# Tuning a minibinder interface against KdsC

The target is bacterial 3-deoxy-D-manno-octulosonate 8-phosphate phosphatase, KdsC.

Target sequence: MSLTWSETLLERAAEVRLAVFDVDGVMTDGRITYASDGSELKSFHSRDGLGLKALMRHGIEVAVITARQSNLVERRMAELGIERVLQGRNDKSSALDELMLACGVGLEQTAYAGDDLVDWPAMRRCGLKCVPADAAAFLRERADHVCSLPGGRGAVREICELILAGHGRLESWQESFV

Starting binder: MRKRKVNRTVRLVRGKSSRRNPFGFKVLPDGTLVQDPPPENPTEKDKRHARSFFEVVIRYYESRGYDTSEIELIFDD

In silico complex, binder last:
């Protein structure tokens, strides 16, 4: 419920025009799963998709930065209509600059969801720092919002709802399904 | 591959205003920086956002070897 979020947190969320997500440990549960033939698997949560689409319908840019390269990520993002997908990016702070420049937004208008130390150089710069419940302790201690839900199990949806709430759109979005 | 910033020219070219970015700079495909006009009577929040984005633009171009020393953000108020 939006009543559990502080006024300060909602004020930060209200400024968001670009929401950037890591994949592994944020959109997934962070497991690296290989079959015996070496093929990779990834599991995304379906409820996150509705939240991400809601952000984009409200005019918030959505982007992904990942250090890994995966056709599974390309497929999932294409299904959701997320076009700003930066893969193979070990320097996430530089990747973030590219996204902000392309979107015409500054750091105060950017949310970043990350779960581990590789995210911190980019995440620390952003106006809204969100982490899943099971993120690394270092990030959880420094985030603006620690989700109640873990990565790959609703954390992304929770972040989407926080941003919509900051924009005053959460309740109207929910009511559109009634 | 890219060694020196002096082989790129950064210039300000008037661009069209963006409703979602009242203090916008746009990067054209050729690397040219285009300044959009600010809205009339910008608030302190508008100025803060514009300065924050300006820093992103400057950081981006400096990392690519451009000389940005002559570029200034100016508010008409």
């Amino acid at each position: 419920m939006s009543l559990t979020w502080s006024e300060t947190l909602l004020e930060r969320a209200a400024e968001v025009r670009l929401a950037v997500f890591d994949v592994d440990g944020v959109m997934t549960d962070g497991r690296i799963t290989y079959a015996s033939d070496g093929s990779e698997l990834k599991s995304f949560h379906s409820r996150d998709g509705l939240g991400l689409k809601a952000l984009m319908r409200h005019g918030i840019e959505v982007a992904v930065i990942t250090a890994r390269q995966s056709n599974l990520v390309e497929r999932r993002m294409a299904e959701l209509g997320i076009e700003r997908v930066l893969q193979g990016r070990n320097d996430k702070s530089s990747a973030l600059d590219e996204l902000m420049l392309a979107c015409g937004v500054g750091l105060e208008q950017t949310a970043y969801a990350g779960d581990d130390l590789v995210d911190w150089p980019a995440m620390r710069r952003c106006g809204l720092k969100c982490v899943p419940a099971d993120a690394a302790a270092f990030l959880r201690e420094r985030a603006d919002h620690v989700c109640s839900l873990p990565g790959g199990r609703g954390a992304v949806r929770e972040i989407c709802e926080l941003i919509l709430a900051g924009h005053g759109r959460l309740e109207s979005w929910q009511e559109s399904f009634v | 591959m890219r060694k020196r910033k002096v082989n790129r020219t950064v210039r300000l070219v008037r661009g069209k205003s963006s409703r979602r970015n009242p203090f916008g700079f746009k990067v054209l495909p050729d690397g040219t920086l285009v300044q959009d006009p600010p809205p009339e009577n910008p608030t302190e929040k508008d100025k803060r956002h514009a300065r924050s984005f300006f820093e992103v633009v400057i950081r981006y171009y400096e990392s690519r070897g451009y000389d940005t020393s002559e570029i200034e953000l100016i508010f008409d108020d």

All structures and outcomes here are computed predictions, and none was measured in the lab.

## The binder's helix

The first variant changed V to H at position 56, a helix site where the valine rested against target M100. The binder's predicted grip on the target was greatly loosened, and the starting design remained the current lead. The histidine variant could not be placed reliably on the target, so there were no new contacts to inspect. A larger, polar ring probably fitted poorly where a compact hydrocarbon side chain had met methionine.

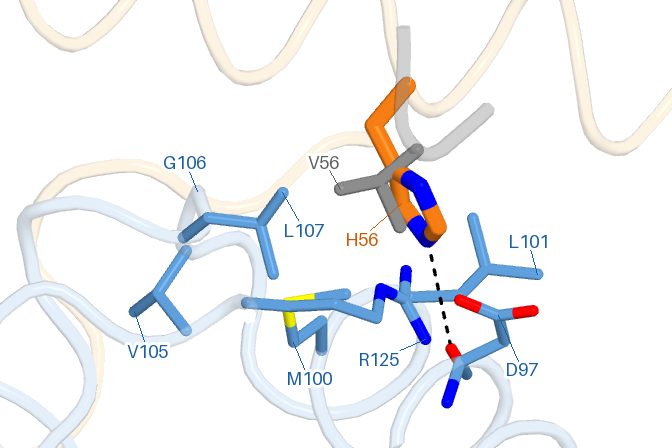
V to H at position 56, with the old side chain in gray, the new one in orange, and target residues including D97, M100 and L107 in blue. Each close-up shows one of several predicted models, with close polar atoms joined by dashes; the discussion ignores those that don't recur across predictions.

Next came K to Y at position 45, a helix lysine that only grazed target E15. Predicted binding was down against the current lead. No dependable binding geometry emerged. One plausible reading is that a positive charge near this acidic part of the target was useful even with little direct contact, and a bulky, neutral tyrosine could not supply it.

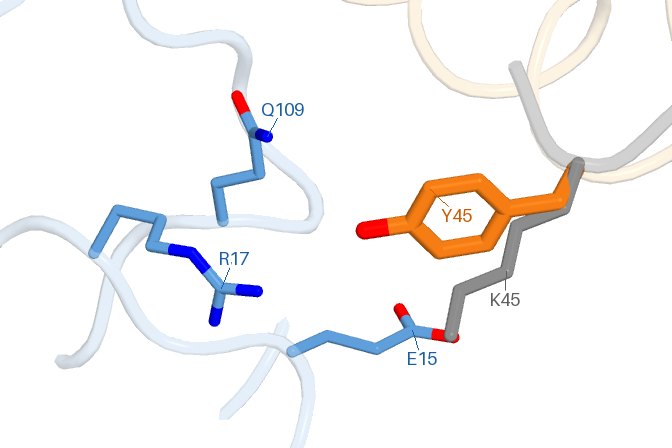
K to Y at position 45, shown with target E15, R17 and Q109.

The mutation F to Q at position 53 replaced a helix ring that lay against target L101, G104 and V105. The model predicted impaired binding. The glutamine kept contact with target V105 and hydrogen-bonded to the backbone of G104 and V105. Elsewhere, binder V27 gained a backbone hydrogen bond with target L101, binder H49 a hydrogen bond to target E108, and binder V56 a contact with target D97. These additions apparently did not repay the loss of aromatic packing. Polar groups must give up water to meet at an interface, so extra hydrogen bonds need not be a net gain.

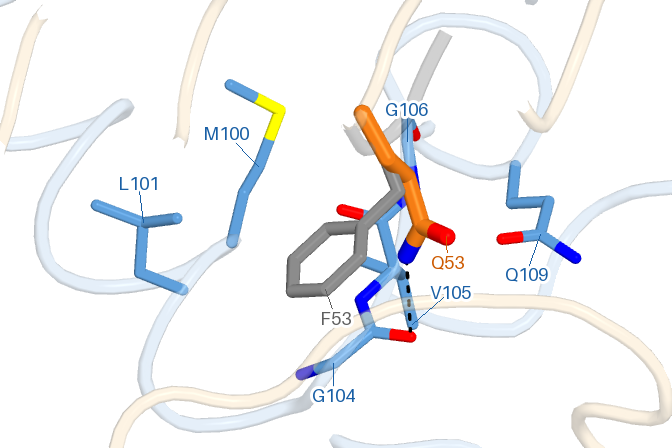
F to Q at position 53, beside target L101, G104 and V105.

One residue earlier in the helix, S to D at position 52 replaced a serine that hydrogen-bonded to the backbone of target L107. The modelled grip tightened, and this variant became the current lead. The aspartate sat against target G106 and L107 and hydrogen-bonded to the backbone of both L107 and E108. A carboxylate can accept bonds from consecutive backbone NH groups, which likely suited this loop. That seems to have outweighed both the nearby negative charge of target E108 and the loss of binder H49's packing against that residue.

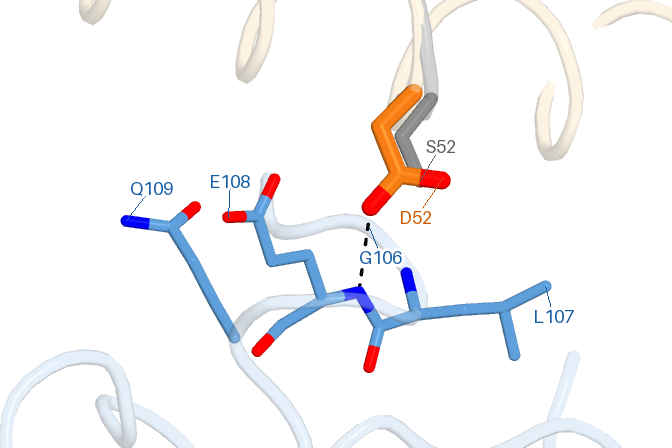
S to D at position 52, next to the target loop from G106 to Q109.

## The third strand and the helix's polar contacts

With D52 in place, the next mutation was L to F at position 33, in the binder's third strand, where the leucine had no consistent contact with the target. The prediction was greatly improved binding, so F33 joined the current lead. The ring reached target L101 and the binder shifted its pose. Binder F25 now lay against target G104 and formed a backbone-to-backbone hydrogen bond with it, while binder Y60 gained contact with target E98. The benefit probably came from both the added cover over L101 and the new seating.

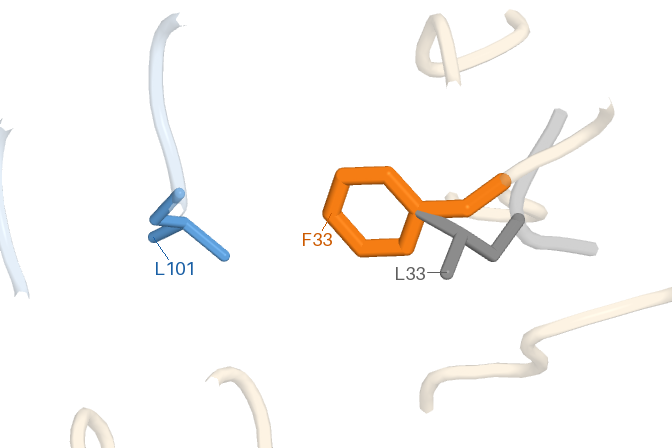
L to F at position 33 near target L101, with the old binder laid onto the new pose.

One variant then combined F to E at position 33, K to L at position 45 and H to F at position 49. In the current lead, F33 touched target L101, K45 formed a salt bridge with target E15, and the helix residue H49 hydrogen-bonded to target E15 and Q109, also resting against the latter. Computed binding fell far below the current lead's, and the model found no convincing pose. Putting a charge beside a leucine and removing polar partners from target E15 could each have hurt, but their shares cannot be separated.

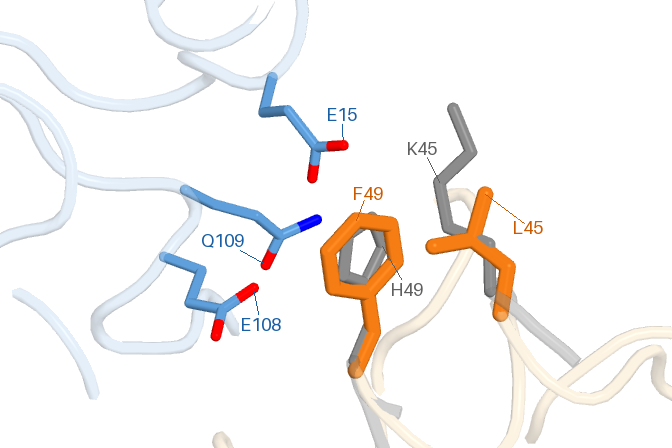
H to F at position 49 and K to L at position 45, with target E15, E108 and Q109.

## The binder loop at positions 20 to 23

The mutation R to E at position 20 reversed the charge of a loop residue that had no lasting target contact. The predicted grip stayed about as it was, and the current lead kept its arginine. The glutamate found no steady partner either, suggesting that this position lay outside the working interface in that design.

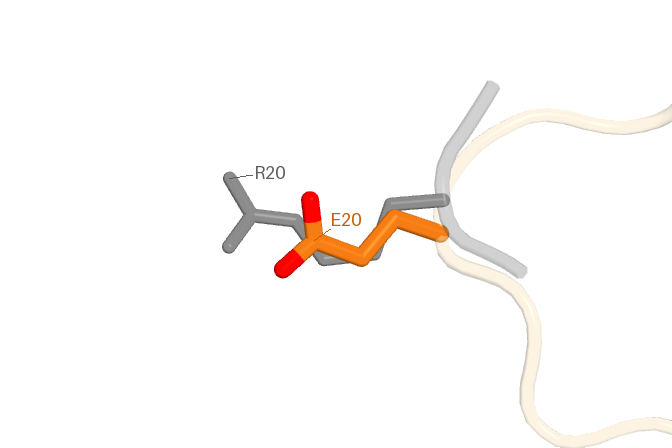
R to E at position 20, with no target residue close enough to be drawn.

Its neighbour was changed next, N to R at position 21. The asparagine had contacted target G104 in the starting design but had no regular partner in the current lead. Predicted binding was sharply down, and the variant was dropped. The arginine made no stable target contact either, so the contacts do not explain the loss.

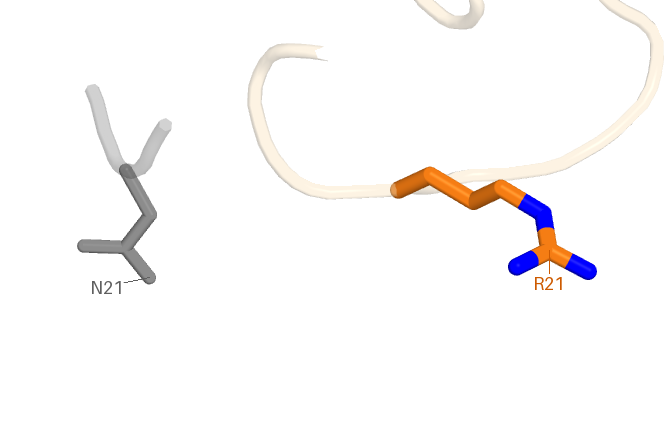
N to R at position 21, with the old binder laid onto the new pose and no target residue near enough to show.

Another variant combined N to R at position 21 with F to T at position 23 in the same loop and Q to S at position 35 in the third strand. None of the old residues engaged the target consistently. The model predicted improved binding, and all three mutations entered the current lead.

Binder R21 now lay against target R17, despite their like charges, and hydrogen-bonded to the backbone of target G59. The backbone of binder T23 bonded to target Q109, while binder S35 had no steady partner. Binder P22 also gained contact with target H167, and the backbone of binder D36 bonded to target R17. The loop may have settled differently against the target. No single mutation can take the credit, and the arginine's poor showing alone suggests that its effect depended on context.

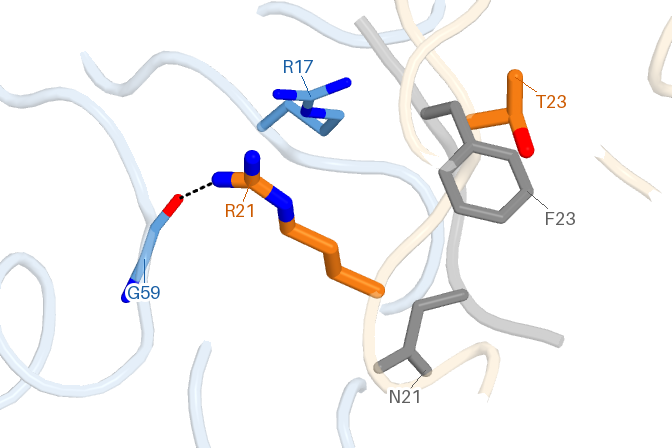
N to R at position 21 and F to T at position 23, with target R17 and G59.

## Around target L101 and the adjoining loop

Back on the binder helix, F to L at position 53 came with Y to S at position 60 and R to I at position 64. F53 had covered target L101, G104 and V105, Y60 had leaned on target E98 and L101, and R64 had formed a salt bridge with that same E98. The expected grip was much looser, and no trustworthy pose was obtained. Losing two rings around L101 along with a charge pair offers a likely reason, though none of the mutations was isolated.

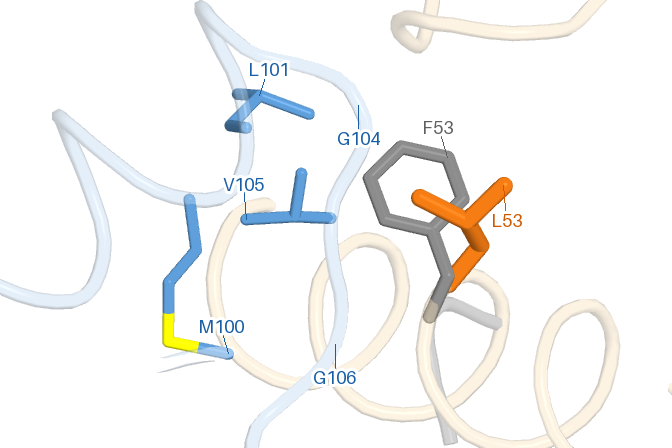
F to L at position 53, with target M100, L101, G104, V105 and G106.

The following variant carried K to R at position 3, D to S at position 52 and Y to A at position 66. Binder K3 and Y66 were loop residues without steady target contacts, whereas D52 held the backbone of target L107 and E108. Modelled binding was down relative to the current lead. The serine kept only the bond to L107, and hydrogen bonds from binder R21 to target G59 and from binder H49 to target Q109 disappeared. Binder V56 gained contact with target L101. This agreed with the earlier preference for aspartate at position 52, although the loop mutations may have contributed.

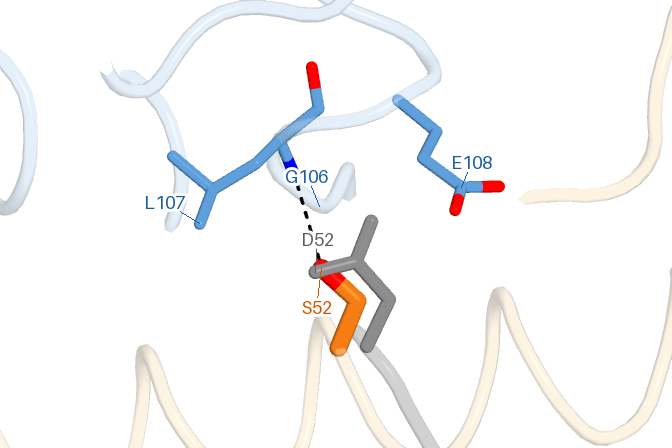
D to S at position 52, beside target G106, L107 and E108.

The single mutation F to V at position 53 removed the ring that met target L101, G104 and V105. The prediction was severely impaired binding, with no reliable placement of the binder. Valine is hydrophobic, but it was probably too short to span this patch, and its branched shape is less favourable in a helix. The longer glutamine had at least reached the target backbone, albeit in an earlier design.

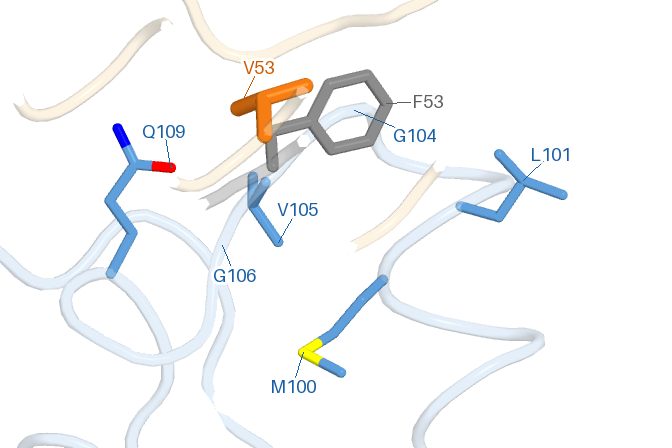
F to V at position 53, with target residues including L101, G104 and V105.

On the third strand, F to Y at position 33 added a hydroxyl to the ring touching target L101. The computed grip was essentially unchanged, and the current lead retained phenylalanine. Tyrosine made the same contact, suggesting that the ring did the work and that there was room for the hydroxyl.

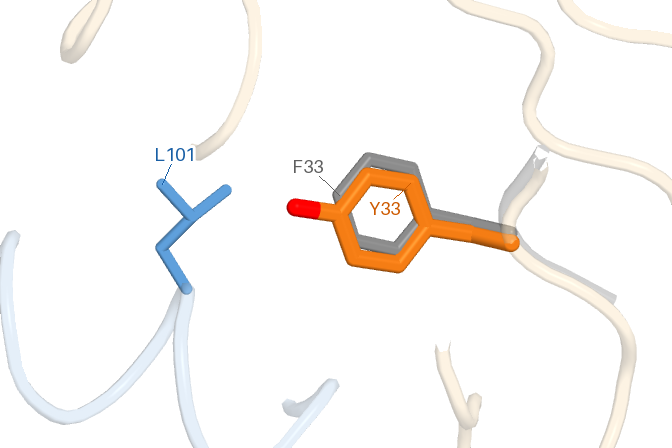
F to Y at position 33, beside target L101.

Three side chains were enlarged together by F to W at position 25, F to Y at position 53 and V to I at position 57. F25, in the second strand, had touched target G104 and paired with its backbone. F53 had contacted target L101, G104 and V105, and the helix residue V57 had also met L101. Predicted binding was far down compared with the current lead.

All three replacements kept those contacts, and Y53 added a hydrogen bond to the backbone of target L101. However, binder R21 lost its hold on target R17 and G59, and binder P22 lost contact with target E15. The combined bulk may have eased the binder loop away from the target even though the local packing survived.

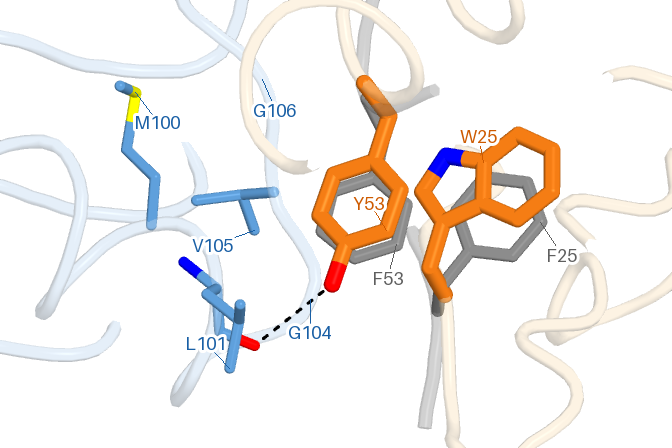
F to Y at position 53 and F to W at position 25, with target residues including L101, G104 and V105.

In another combination, R to Q at position 20 accompanied F to Y at position 53 and V to D at position 56. Binder R20 by now lay near the like charge of target R169, F53 sat on target L101, G104 and V105, and V56 touched target M100. The model predicted greatly impaired binding and could not settle on a pose. An aspartate against methionine, near acidic target D97, was a plausible liability, consistent with histidine's poor result there. Tyrosine at position 53 was also suspect, but it was never tested alone.

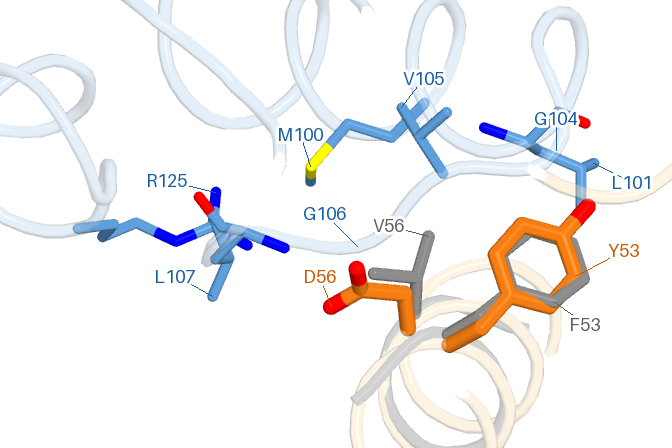
F to Y at position 53 and V to D at position 56 near target M100, L101 and V105, with the variant laid onto the earlier design's pose.

## The interface as a whole

The best design carried N to R at position 21, F to T at position 23, L to F at position 33, Q to S at position 35 and S to D at position 52. It was predicted to bind far better than the start, with a confidently modelled interface.

Final binder: MRKRKVNRTVRLVRGKSSRRRPTGFKVLPDGTFVSDPPPENPTEKDKRHARDFFEVVIRYYESRGYDTSEIELIFDD

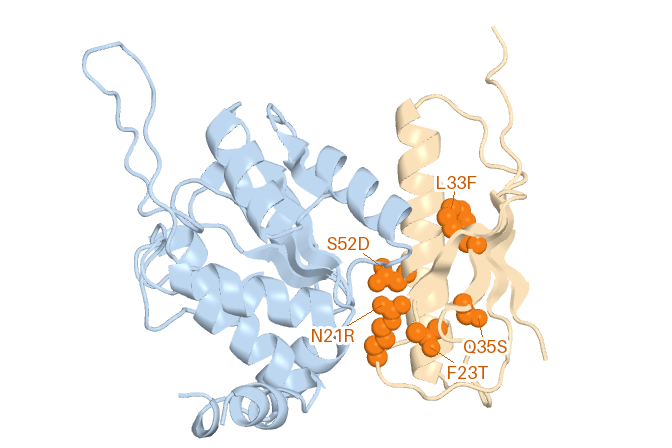
The whole final complex, with the target in pale blue, the binder in pale orange and the side chains that differ from the start as orange spheres.

The predictions favor hydrophobic cover around target L101: phenylalanine at binder position 53 and phenylalanine or tyrosine at 33, alongside V57 and Y60. They favor a small nonpolar residue at 56 against target M100. The target's loop backbone offers further anchors, with binder F25 pairing with G104 and an aspartate at binder position 52 holding L107 and E108.

Around that centre, the favored design pairs binder K45, R48, R59 and R64 with target E15, E108, D97 and E98 respectively, and binder H49 with target E15 and Q109. Of these binder residues, only K45 was mutated alone. Binder R21, T23 and S35 are supported only as a set.

The predictions argue against replacing the ring at 53 with a short or polar side chain, putting polar residues at 56, removing the positive charge at 45, or enlarging several central residues at once. Extra hydrogen bonds are not expected to make up for lost packing around target L101.